# An antibody Fv against the bacterial toxin RelE

The surface that this antibody covered on RelE, the toxin of a bacterial addiction module, ran from a set of strands through a short turn onto a lysine-rich helix and its neighbour. It offered charged, polar and aliphatic side chains close together.

Target sequence: MGYKLSIEKPALKTLKKIPKPYKQKIIETINMLKDNPKPLGAKKLVGRDGWRIRINDYRIIYITKESISTILVISIGHRKNIYRH

Starting Fv: VH: QVQLVESGGGVVRPGRSLRLSCAASGFIISDYDTNWVRQAPGKGLEWVAYIIDYGARQYYRDSVKGRFTISRDDSKNTLYLQMNSLRTEDTAVYYCARDGSSDIYNIDSIGDFDVWGLGTTVTVSS VL: DIVMTQSPLSLSVTPGEPASISCRSSQSLFYNNDSNDPDWYLQKPGHSPQLLIYLSSNRASGVPDRFSGSGSGTEYTLKISRVEAEDVGVYYCMQDYYYTRTFGQGTKLEIK

Co-folded model of the target and the binder:
């Protein structure tokens, strides 16, 4: 069972600005969510729907839209700069 | 070869409904964020709505929330705008536009609204 | 929503002369010491808009190098180093910093 991958515009713009070695690792991790939406190290957000994953100094926040089998990445940010939407 | 073609415009009275279509060719429409942008006669561009790739979320300008619905039919490779409770201020040429920057694998080489249709005219008058 | 305010709204330029169009945003478009926005679009008479500049300063494919974008924070500028007859039209800045999009009012460029 596979998911489609969608990314919100603010997260996509942040990803554009990340240096290539880290950018590639983040893209690979996000892509793996298509096969496993709750990988080891993913943590459920407190008080809202969604999950977070840490990759080095970056946090990725995403939700799973089960009705359309889609992972939606809401935000990507450096751990000191990330904010919730 | 990449193309967007709008249709479904017309003249209607206030309070009526119209459905606009935007047919895509040369690319798979559900792979991209897609938008409606309108332009009233003699006025500037105004963003209306967009739907994120694969349809996970839809976003609307405040003045059309609750009245307009953006959607896609993947089997027809077509974007739609259902416009209900039309008002005279909705009179405009409506363009559809593709957001090329939504592809994470080509993220560094493609800008935002990179493909536009030719527009379809909606006139709301009594 | 972030308001984008363009100036001037109209510009008449002698061919070969430079032109400059400014766009002010109601809040900063900066992220991590770099611009996240704006885009610049040209709508030639009778045509659909076309992308010129994205992320403040990047030229879109096929756009001549006489077009350049710059700016920081809330102030952004599109420059044309030498205006040509084919540059006639209306120029718009656009932001998509968060989830909604807004265009400036447009700047009409004409040849003297």
């Amino acid at each position: 069972m596979g998911y489609k991958l969608s990314i919100e515009k603010p997260a996509l713009k942040t990803l554009k600005k990340i240096p290539k070695p880290y950018k590639q690792k983040i893209i690979e991790t996000i892509n793996m969510l298509k096969d496993n939406p709750k990988p080891l190290g993913a943590k459920k957000l407190v008080g809202r729907d969604g999950w977070r994953i840490r990759i080095n100094d970056y946090r990725i926040i995403y939700i799973t839209k089960e009705s359309i089998s889609t992972i939606l990445v809401i935000s990507i940010g450096h751990r000191k700069n990330i904010y919730r939407h | 070869q990449v193309q967007l073609v709008e249709s479904g415009g017309g003249v209607v009275r206030p309070g009526r409904s119209l459905r606009l279509s935007c047919a895509a060719s040369g690319f798979i429409i559900s792979d991209y964020d897609t938008n409606w942008v309108r332009q009233a006669p003699g006025k500037g561009l105004e963003w209306v709505a967009y739907i994120i790739d694969y349809g996970a979320r839809q976003y609307y300008r405040d003045s059309v929330k609750g009245r307009f619905t953006i959607s896609r039919d993947d089997s027809k490779n077509t974007l739609y705008l259902q416009m209900n409770s039309l008002r005279t201020e909705d009179t405009a040429v409506y363009y559809c536009a593709r957001d090329g920057s939504s592809d994470i694998y080509n993220i560094d080489s493609i800008g935002d609204f990179d493909v536009w249709g030719l527009g379809t005219t909606v006139t709301v008058s009594s | 929503d972030i308001v984008m305010t363009q100036s001037p709204l109209s510009l008449s330029v002698t061919p070969g002369e430079p032109a400059s169009i400014s766009c002010r945003s109601s809040q900063s478009l900066f992220y991590n010491n770099d611009s996240n926005d704006p885009d610049w679009y040209l709508q030639k008479p009778g045509h659909s808009p076309q992308l010129l500049i994205y992320l403040s300063s990047n030229r879109a494919s096929g756009v001549p190098d006489r077009f350049s974008g710059s700016g920081s924070g809330t102030e952004y500028t599109l420059k044309i180093s030498r205006v040509e007859a084919e540059d006639v039209g209306v120029y718009y800045c656009m932001q998509d910093y968060y989830y909604t999009r807004t265009f400036g009012q447009g700047t009409k460029l004409e040849i003297k």

Binding was never measured, and every structure and outcome here was computed. Binder residues carry H: or L: for the heavy or light chain, and unprefixed residues belong to RelE. Numbering is sequential along each chain and follows no antibody scheme. Each trial was built on and compared with the current lead, at first the starting Fv.

## The loops facing the helical lysines

Trial 1 combined H:S101D + H:D108G + L:N36E. H:Ser101 had hydrogen-bonded to Lys9, H:Asp108 had formed a salt bridge with Lys23, and L:Asn36 had lain against Lys13 with a backbone hydrogen bond. The predicted effect was strongly negative. No reliable pose emerged to explain it, but adding acids near lysines was evidently no guarantee of improvement.

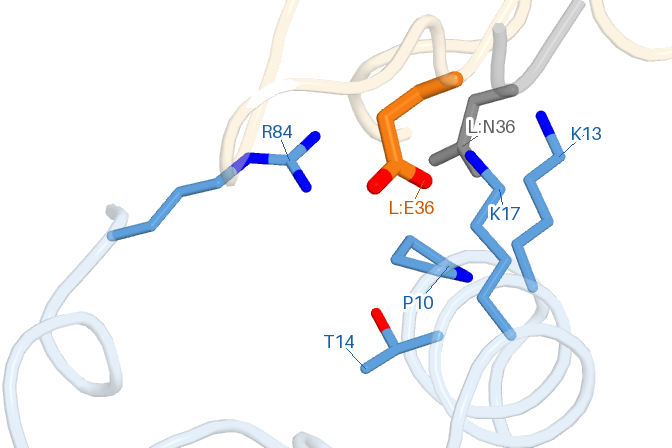
L:N36E is shown with the old side chain in gray, the new in orange, and RelE's Pro10, Lys13, Thr14, Lys17 and Arg84 in blue. Throughout, dashed lines are the polar contacts of just the one model drawn; the description keeps to bonds found in a majority of the models.

Trial 2 made H:I107W + H:D112S + L:Y97A. H:Ile107 had rested on Leu12, Leu15 and Lys16, H:Asp112 had paired with Lys9, and L:Tyr97 had grazed Pro10. The predicted effect was negative, and the binder's placement was uncertain. Tryptophan may have been too bulky for the helix face, although its part was not isolated.

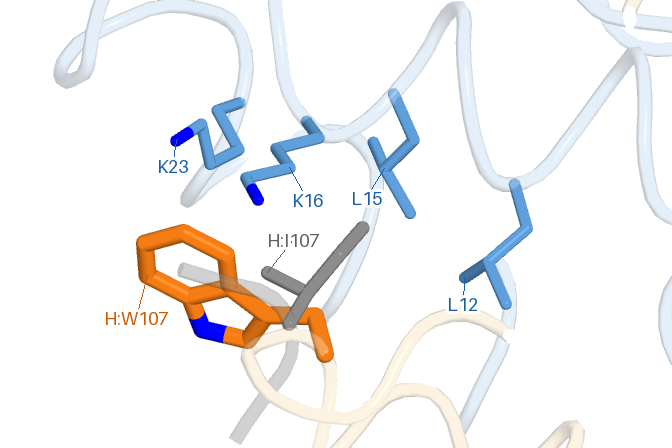
H:I107W is shown beside Leu12, Leu15, Lys16 and Lys23.

Trial 3, H:S101D + L:N32D + L:Y99N, replaced the serine bonded to Lys9, an asparagine bonded to Asn81 and a tyrosine covering Glu8 and Pro10. Its predicted effect was neutral, and it was not kept. L:Asp32 still bonded to Asn81, while L:Asn99 bonded to Glu8 and touched Pro10. H:Asp101 found no steady partner. Lys9 gained a salt bridge to H:Asp33 and lost one to L:Asp96, and the Lys23 bridge disappeared, so gains and losses may have cancelled.

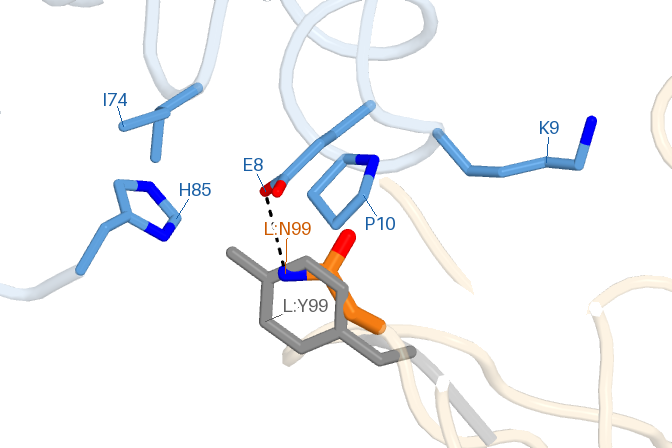
L:Y99N appears with Glu8, Lys9, Pro10, Ile74 and His85.

Trial 4 introduced H:D108Y + L:S35V + L:D37E. The two aspartates had bridged to Lys23 and Lys13 respectively, and L:Ser35 had made a backbone hydrogen bond with Lys17. A strongly negative predicted effect followed, with no dependable pose. As in trial 1, H:Asp108 had been removed, which suggested, without proving, that its charge was useful.

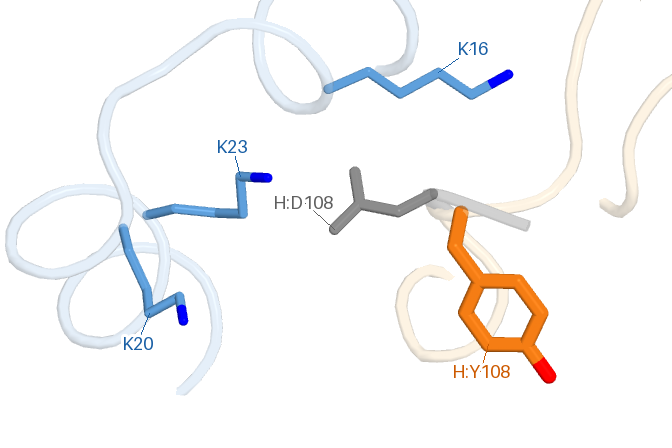
H:D108Y is drawn near Lys16, Lys20 and Lys23.

Trial 5 applied H:D99I + L:Y99W + L:R101K. H:Asp99 had formed a salt bridge with Lys9, L:Tyr99 had covered Glu8 and Pro10, and L:Arg101 had held a like charge near Lys9. The predicted effect was negative, and the complex could not be modelled with confidence. Plausibly, Lys9 lost a counter-charge while keeping a positive neighbour.

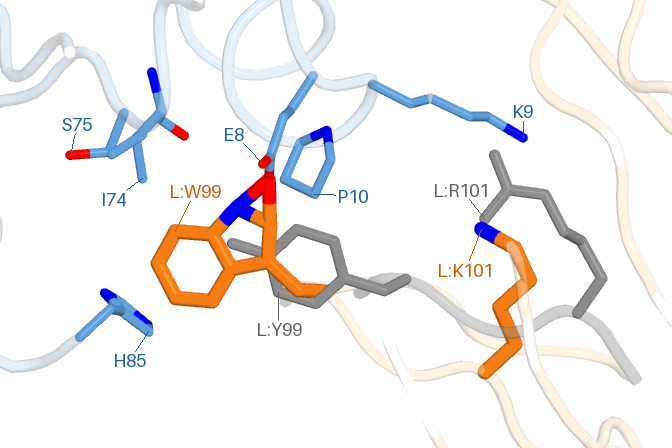
L:Y99W and L:R101K appear with nearby residues including Glu8, Lys9 and Pro10.

## The strands and the helix face

Trial 6 made H:D53K + H:A56L + H:I107L. H:Asp53 had hydrogen-bonded to Ser6, H:Ala56 had touched Leu72, and H:Ile107 had lain on Leu12, Leu15 and Lys16. The predicted effect was strongly positive, and this design became the current lead.

H:Lys53 stayed against Ser6 without the hydrogen bonds, H:Leu56 reached Ile68 and Thr70, and H:Leu107 kept the helix contacts while adding a backbone hydrogen bond with Lys16. Nearby, H:Ile104 reached Ile30 and H:Asp108 switched from Lys23 to Lys16. Better aliphatic packing on both patches was a likely reason, but no single change could be credited.

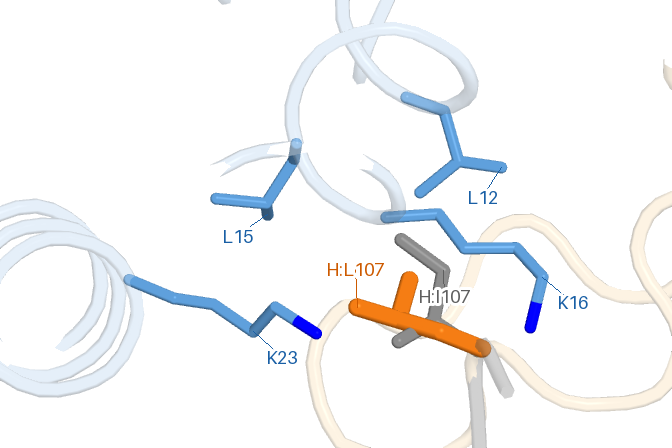
H:I107L is shown with Leu12, Leu15, Lys16 and Lys23.

Trial 7 tested H:I52S + H:R57W + L:D34W. H:Ile52 and H:Arg57 had both touched Leu72, the arginine had bridged to Glu8, and L:Asp34 had bridged to Lys17. Here the predicted effect was strongly negative. H:Ser52 lost contact, although H:Trp57 spread over Ser6, Ile7, Glu8 and Leu72, and L:Trp34 over Thr14, Lys17, Ile18 and Tyr58. Broad aromatic contact apparently could not repay the lost charge pairs and isoleucine packing.

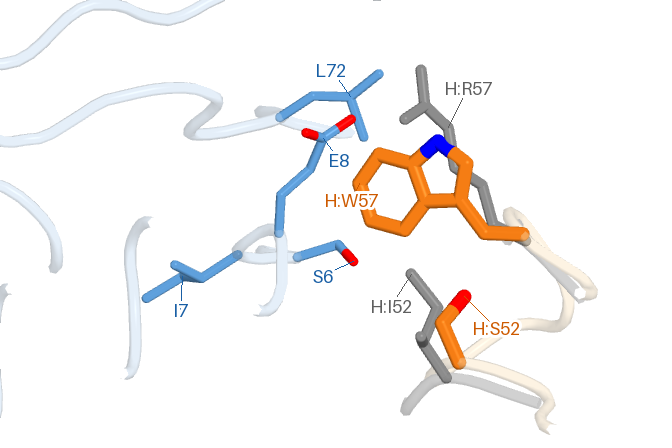
H:R57W and H:I52S appear with Ser6, Ile7, Glu8 and Leu72, the old binder overlaid on the new pose.

Trial 8 paired L:L29F + L:D96L. L:Leu29 had lacked a steady contact, whereas L:Asp96 had formed a salt bridge with Lys13. The predicted effect was positive, and both changes entered the current lead. L:Phe29 likewise found no steady partner, but L:Leu96 lay against Lys9, Pro10 and Lys13, and H:Asp33 gained a bridge to Lys9. Lysine has a long hydrocarbon stem, so leucine may have covered the stems while an acid elsewhere met the charged tip of Lys9.

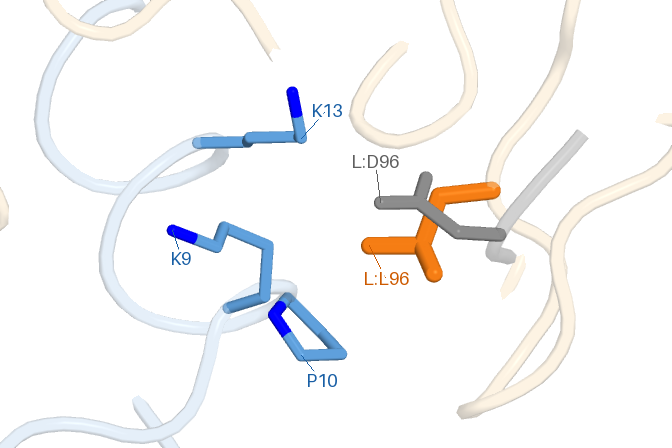
L:D96L is drawn with Lys9, Pro10 and Lys13.

Trial 9 brought H:Y59N + H:L107S + L:S35W. H:Tyr59 had hydrogen-bonded to Glu8, H:Leu107 had rested on Leu15 and Lys16, and L:Ser35 had brushed Lys13 and Lys17. The set had a negative predicted effect. H:Asn59 no longer held Glu8, H:Ser107 retained only Lys16, and L:Trp35 met Pro10. The shorter heavy-chain residues probably gave up more than the tryptophan supplied.

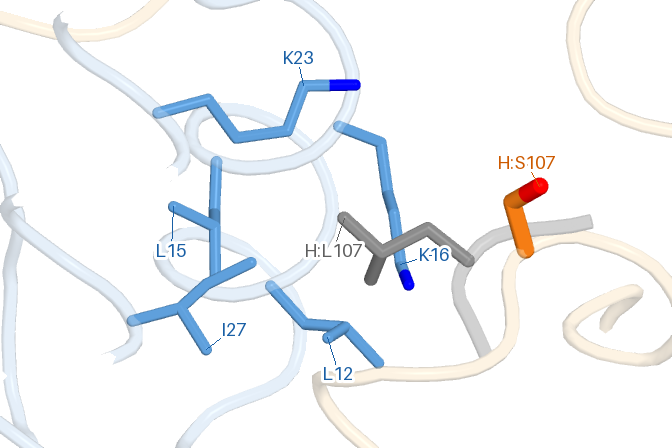
H:L107S is shown near Leu12, Leu15, Lys16, Lys23 and Ile27.

## The rim of the interface

Trial 10 combined H:Y54Q + L:Y31N + L:Y99F. H:Tyr54 had lain on Lys4 and Leu5, L:Tyr31 had grazed Ser75, and L:Tyr99 had covered Glu8 and Pro10. The predicted effect was negative. L:Phe99 preserved those contacts, but L:Asn31 had none and H:Gln54 only skimmed the strands. Losing the ring over Lys4 and Leu5 seemed the likeliest cost.

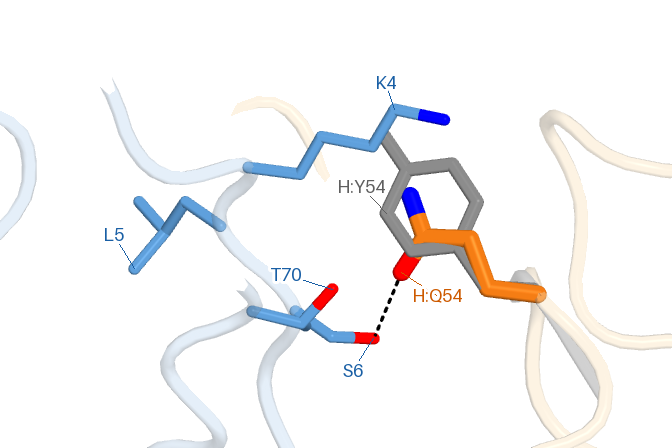
H:Y54Q appears beside Lys4, Leu5, Ser6 and Thr70.

Trial 11, L:Y31D + L:N33Y, altered the tyrosine that grazed Ser75 and an asparagine with no steady partner. The predicted effect was neutral, so the current lead stood. L:Asp31 hydrogen-bonded to Asn81, and L:Tyr33 made a backbone hydrogen bond with Thr14 while touching Ile18, Pro19 and His78. The contacts did not explain why this wider footprint brought no gain.

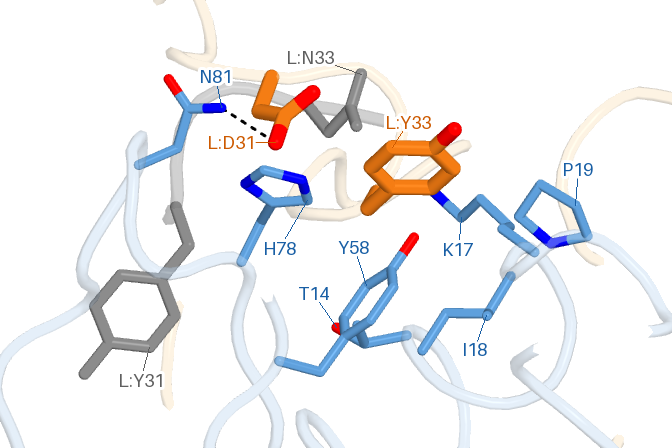
L:N33Y and L:Y31D appear with residues including Thr14, Ile18, Pro19, His78 and Asn81, the old binder overlaid on the new pose.

Trial 12 made H:I52T + H:S102H + L:N32D. H:Ile52 had lightly touched Ser6, Glu8 and Leu72, H:Ser102 had brushed Ile7 and Leu12, and L:Asn32 had lacked a steady contact. The predicted effect was negative. H:His102 bonded to the Ile7 backbone and rested on Leu12, L:Asp32 stayed free, and H:Thr52 only grazed Glu8. Reduced cover of the strands may have been responsible.

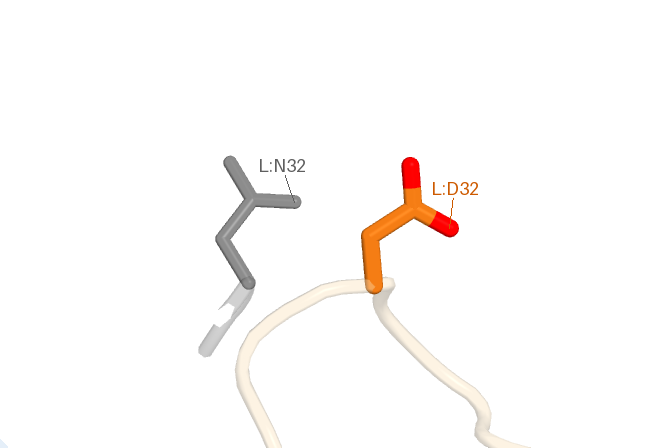
L:N32D is shown with the old binder overlaid on the new pose and no RelE residue close enough to draw.

Trial 13 repeated H:S102H + L:N32D alone, replacing the same lightly engaged serine and free asparagine. This time the predicted effect was neutral, and the pair was not kept. H:His102 again lay on Leu12, and L:Asp32 had no partner. The comparison pointed to H:I52T as the liability in trial 12, faint though the isoleucine's contacts had been.

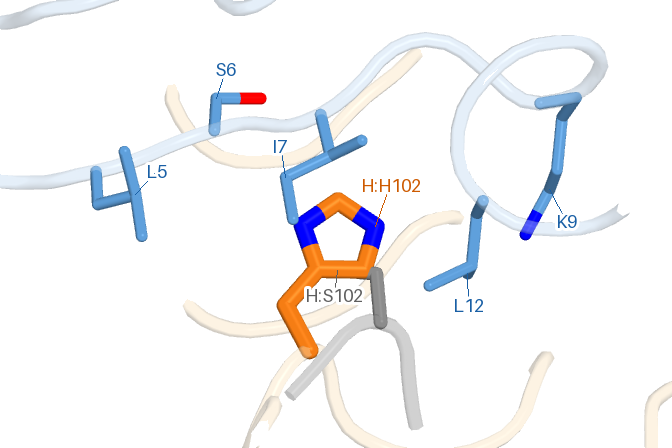
H:S102H is drawn with Leu5, Ser6, Ile7, Lys9 and Leu12.

## Around Glu8 and Lys9

Trial 14 introduced L:L96R + L:Y99V. L:Leu96 had lain against Lys9, Pro10 and Lys13, and L:Tyr99 against Glu8 and Pro10. The predicted effect was strongly negative. L:Arg96 touched Lys13 but set a like charge beside it, while L:Val99 scarcely reached Glu8 and Pro10. Repulsion and lost packing around the proline probably acted together.

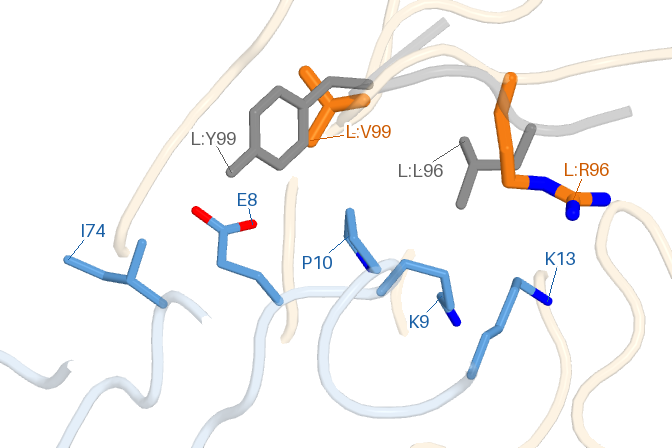
L:L96R and L:Y99V appear with Glu8, Lys9, Pro10, Lys13 and Ile74.

Trial 15 applied H:D112T + L:S35N + L:R101Y. H:Asp112 had by then only grazed Lys9, L:Ser35 had brushed Lys13 and Lys17, and L:Arg101 had kept its positive charge near Lys9. With a positive predicted effect, this design became the current lead. H:Thr112 made no steady contact, L:Asn35 skimmed Lys13, and L:Tyr101 skimmed Lys9. Elsewhere, H:Ile52 settled onto Ser6 and Glu8, and H:Tyr54 reached Thr70. Relief of repulsion at Lys9 was a plausible cause, though it was not tested alone.

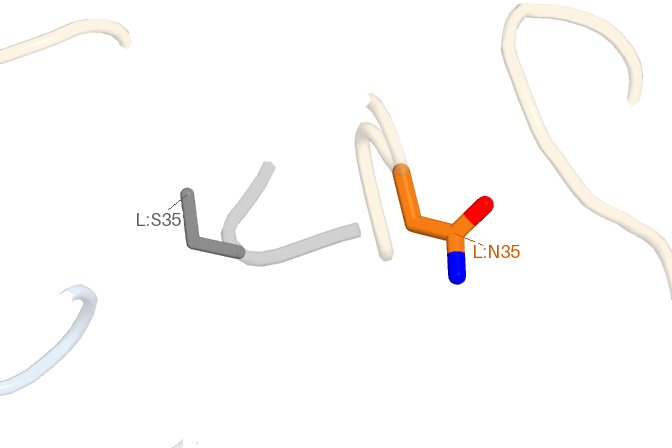
L:S35N is shown with the old binder overlaid on the new pose and no RelE residue within drawing distance.

Trial 16 tested H:I52T + L:Y31D + L:N33D. H:Ile52 had rested on Ser6 and Glu8, L:Tyr31 had lain on His85, and L:Asn33 had been free. The predicted effect was negative. Neither aspartate found a steady partner, and H:Thr52 again only grazed Glu8, consistent with a preference for the larger, nonpolar isoleucine.

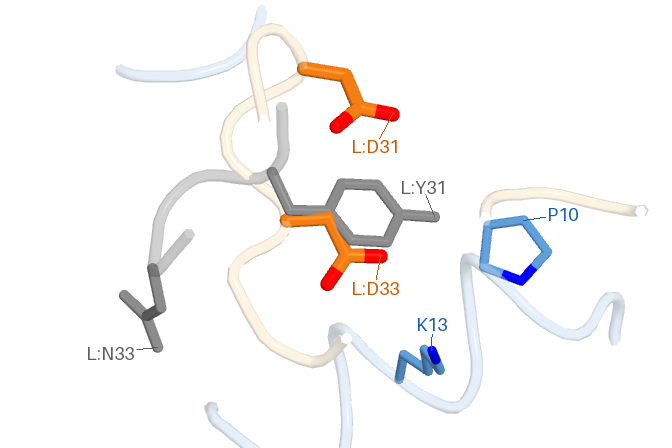
L:Y31D and L:N33D appear with Pro10 and Lys13, the old binder overlaid on the new pose.

Trial 17 combined H:D33S + H:S102Q + L:Y31D. H:Asp33 had bridged to Lys9, H:Ser102 had lacked a steady contact, and L:Tyr31 had lain on His85. Their joint predicted effect was negative. H:Ser33 hydrogen-bonded to Lys9, H:Gln102 brushed Ile7, Lys9 and Leu12, and L:Asp31 grazed Arg84. Trading a salt bridge for a hydrogen bond may have hurt, as may losing the ring on His85.

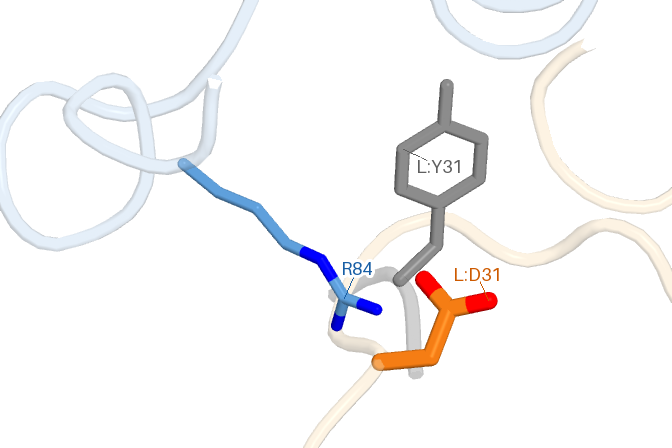
L:Y31D appears with Arg84, the old binder overlaid on the new pose.

## The interface as a whole

The best design was that of trial 15, predicted to be far better than the start. It carried H:D53K + H:A56L + H:I107L + H:D112T and L:L29F + L:S35N + L:D96L + L:R101Y.

Final Fv: VH: QVQLVESGGGVVRPGRSLRLSCAASGFIISDYDTNWVRQAPGKGLEWVAYIIKYGLRQYYRDSVKGRFTISRDDSKNTLYLQMNSLRTEDTAVYYCARDGSSDIYNLDSIGTFDVWGLGTTVTVSS VL: DIVMTQSPLSLSVTPGEPASISCRSSQSFFYNNDNNDPDWYLQKPGHSPQLLIYLSSNRASGVPDRFSGSGSGTEYTLKISRVEAEDVGVYYCMQLYYYTYTFGQGTKLEIK

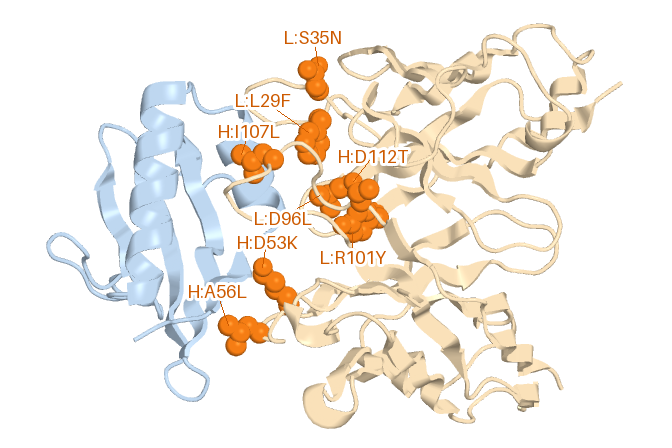
The whole complex is shown with RelE in pale blue, the binder in pale orange, and side chains that differ from the start as orange spheres.

The predictions favored nonpolar packing supported by a few well-placed charges. On the strands and adjoining loops, that meant aliphatic H:Ile52 and H:Leu56 and the ring of H:Tyr54. On the helices, it meant H:Ile104, H:Tyr105, H:Leu107 and H:Ile110 over Leu12, Leu15, Ile27 and Ile30. Glu8 was met by H:Arg57, H:Tyr59 and L:Tyr99, while Lys9 was paired with H:Asp33 and H:Asp99 and flanked by uncharged L:Leu96 and L:Tyr101.

The predictions disfavored designs with positive charges beside Lys9 or Lys13, small polar residues in place of H:Ile52 or H:Leu107, or tryptophans in place of salt bridges. Extra contacts at the rim brought no predicted gain by themselves. Because the changes came in groups, most of these preferences remained inferences, with H:Ile52 the most directly supported.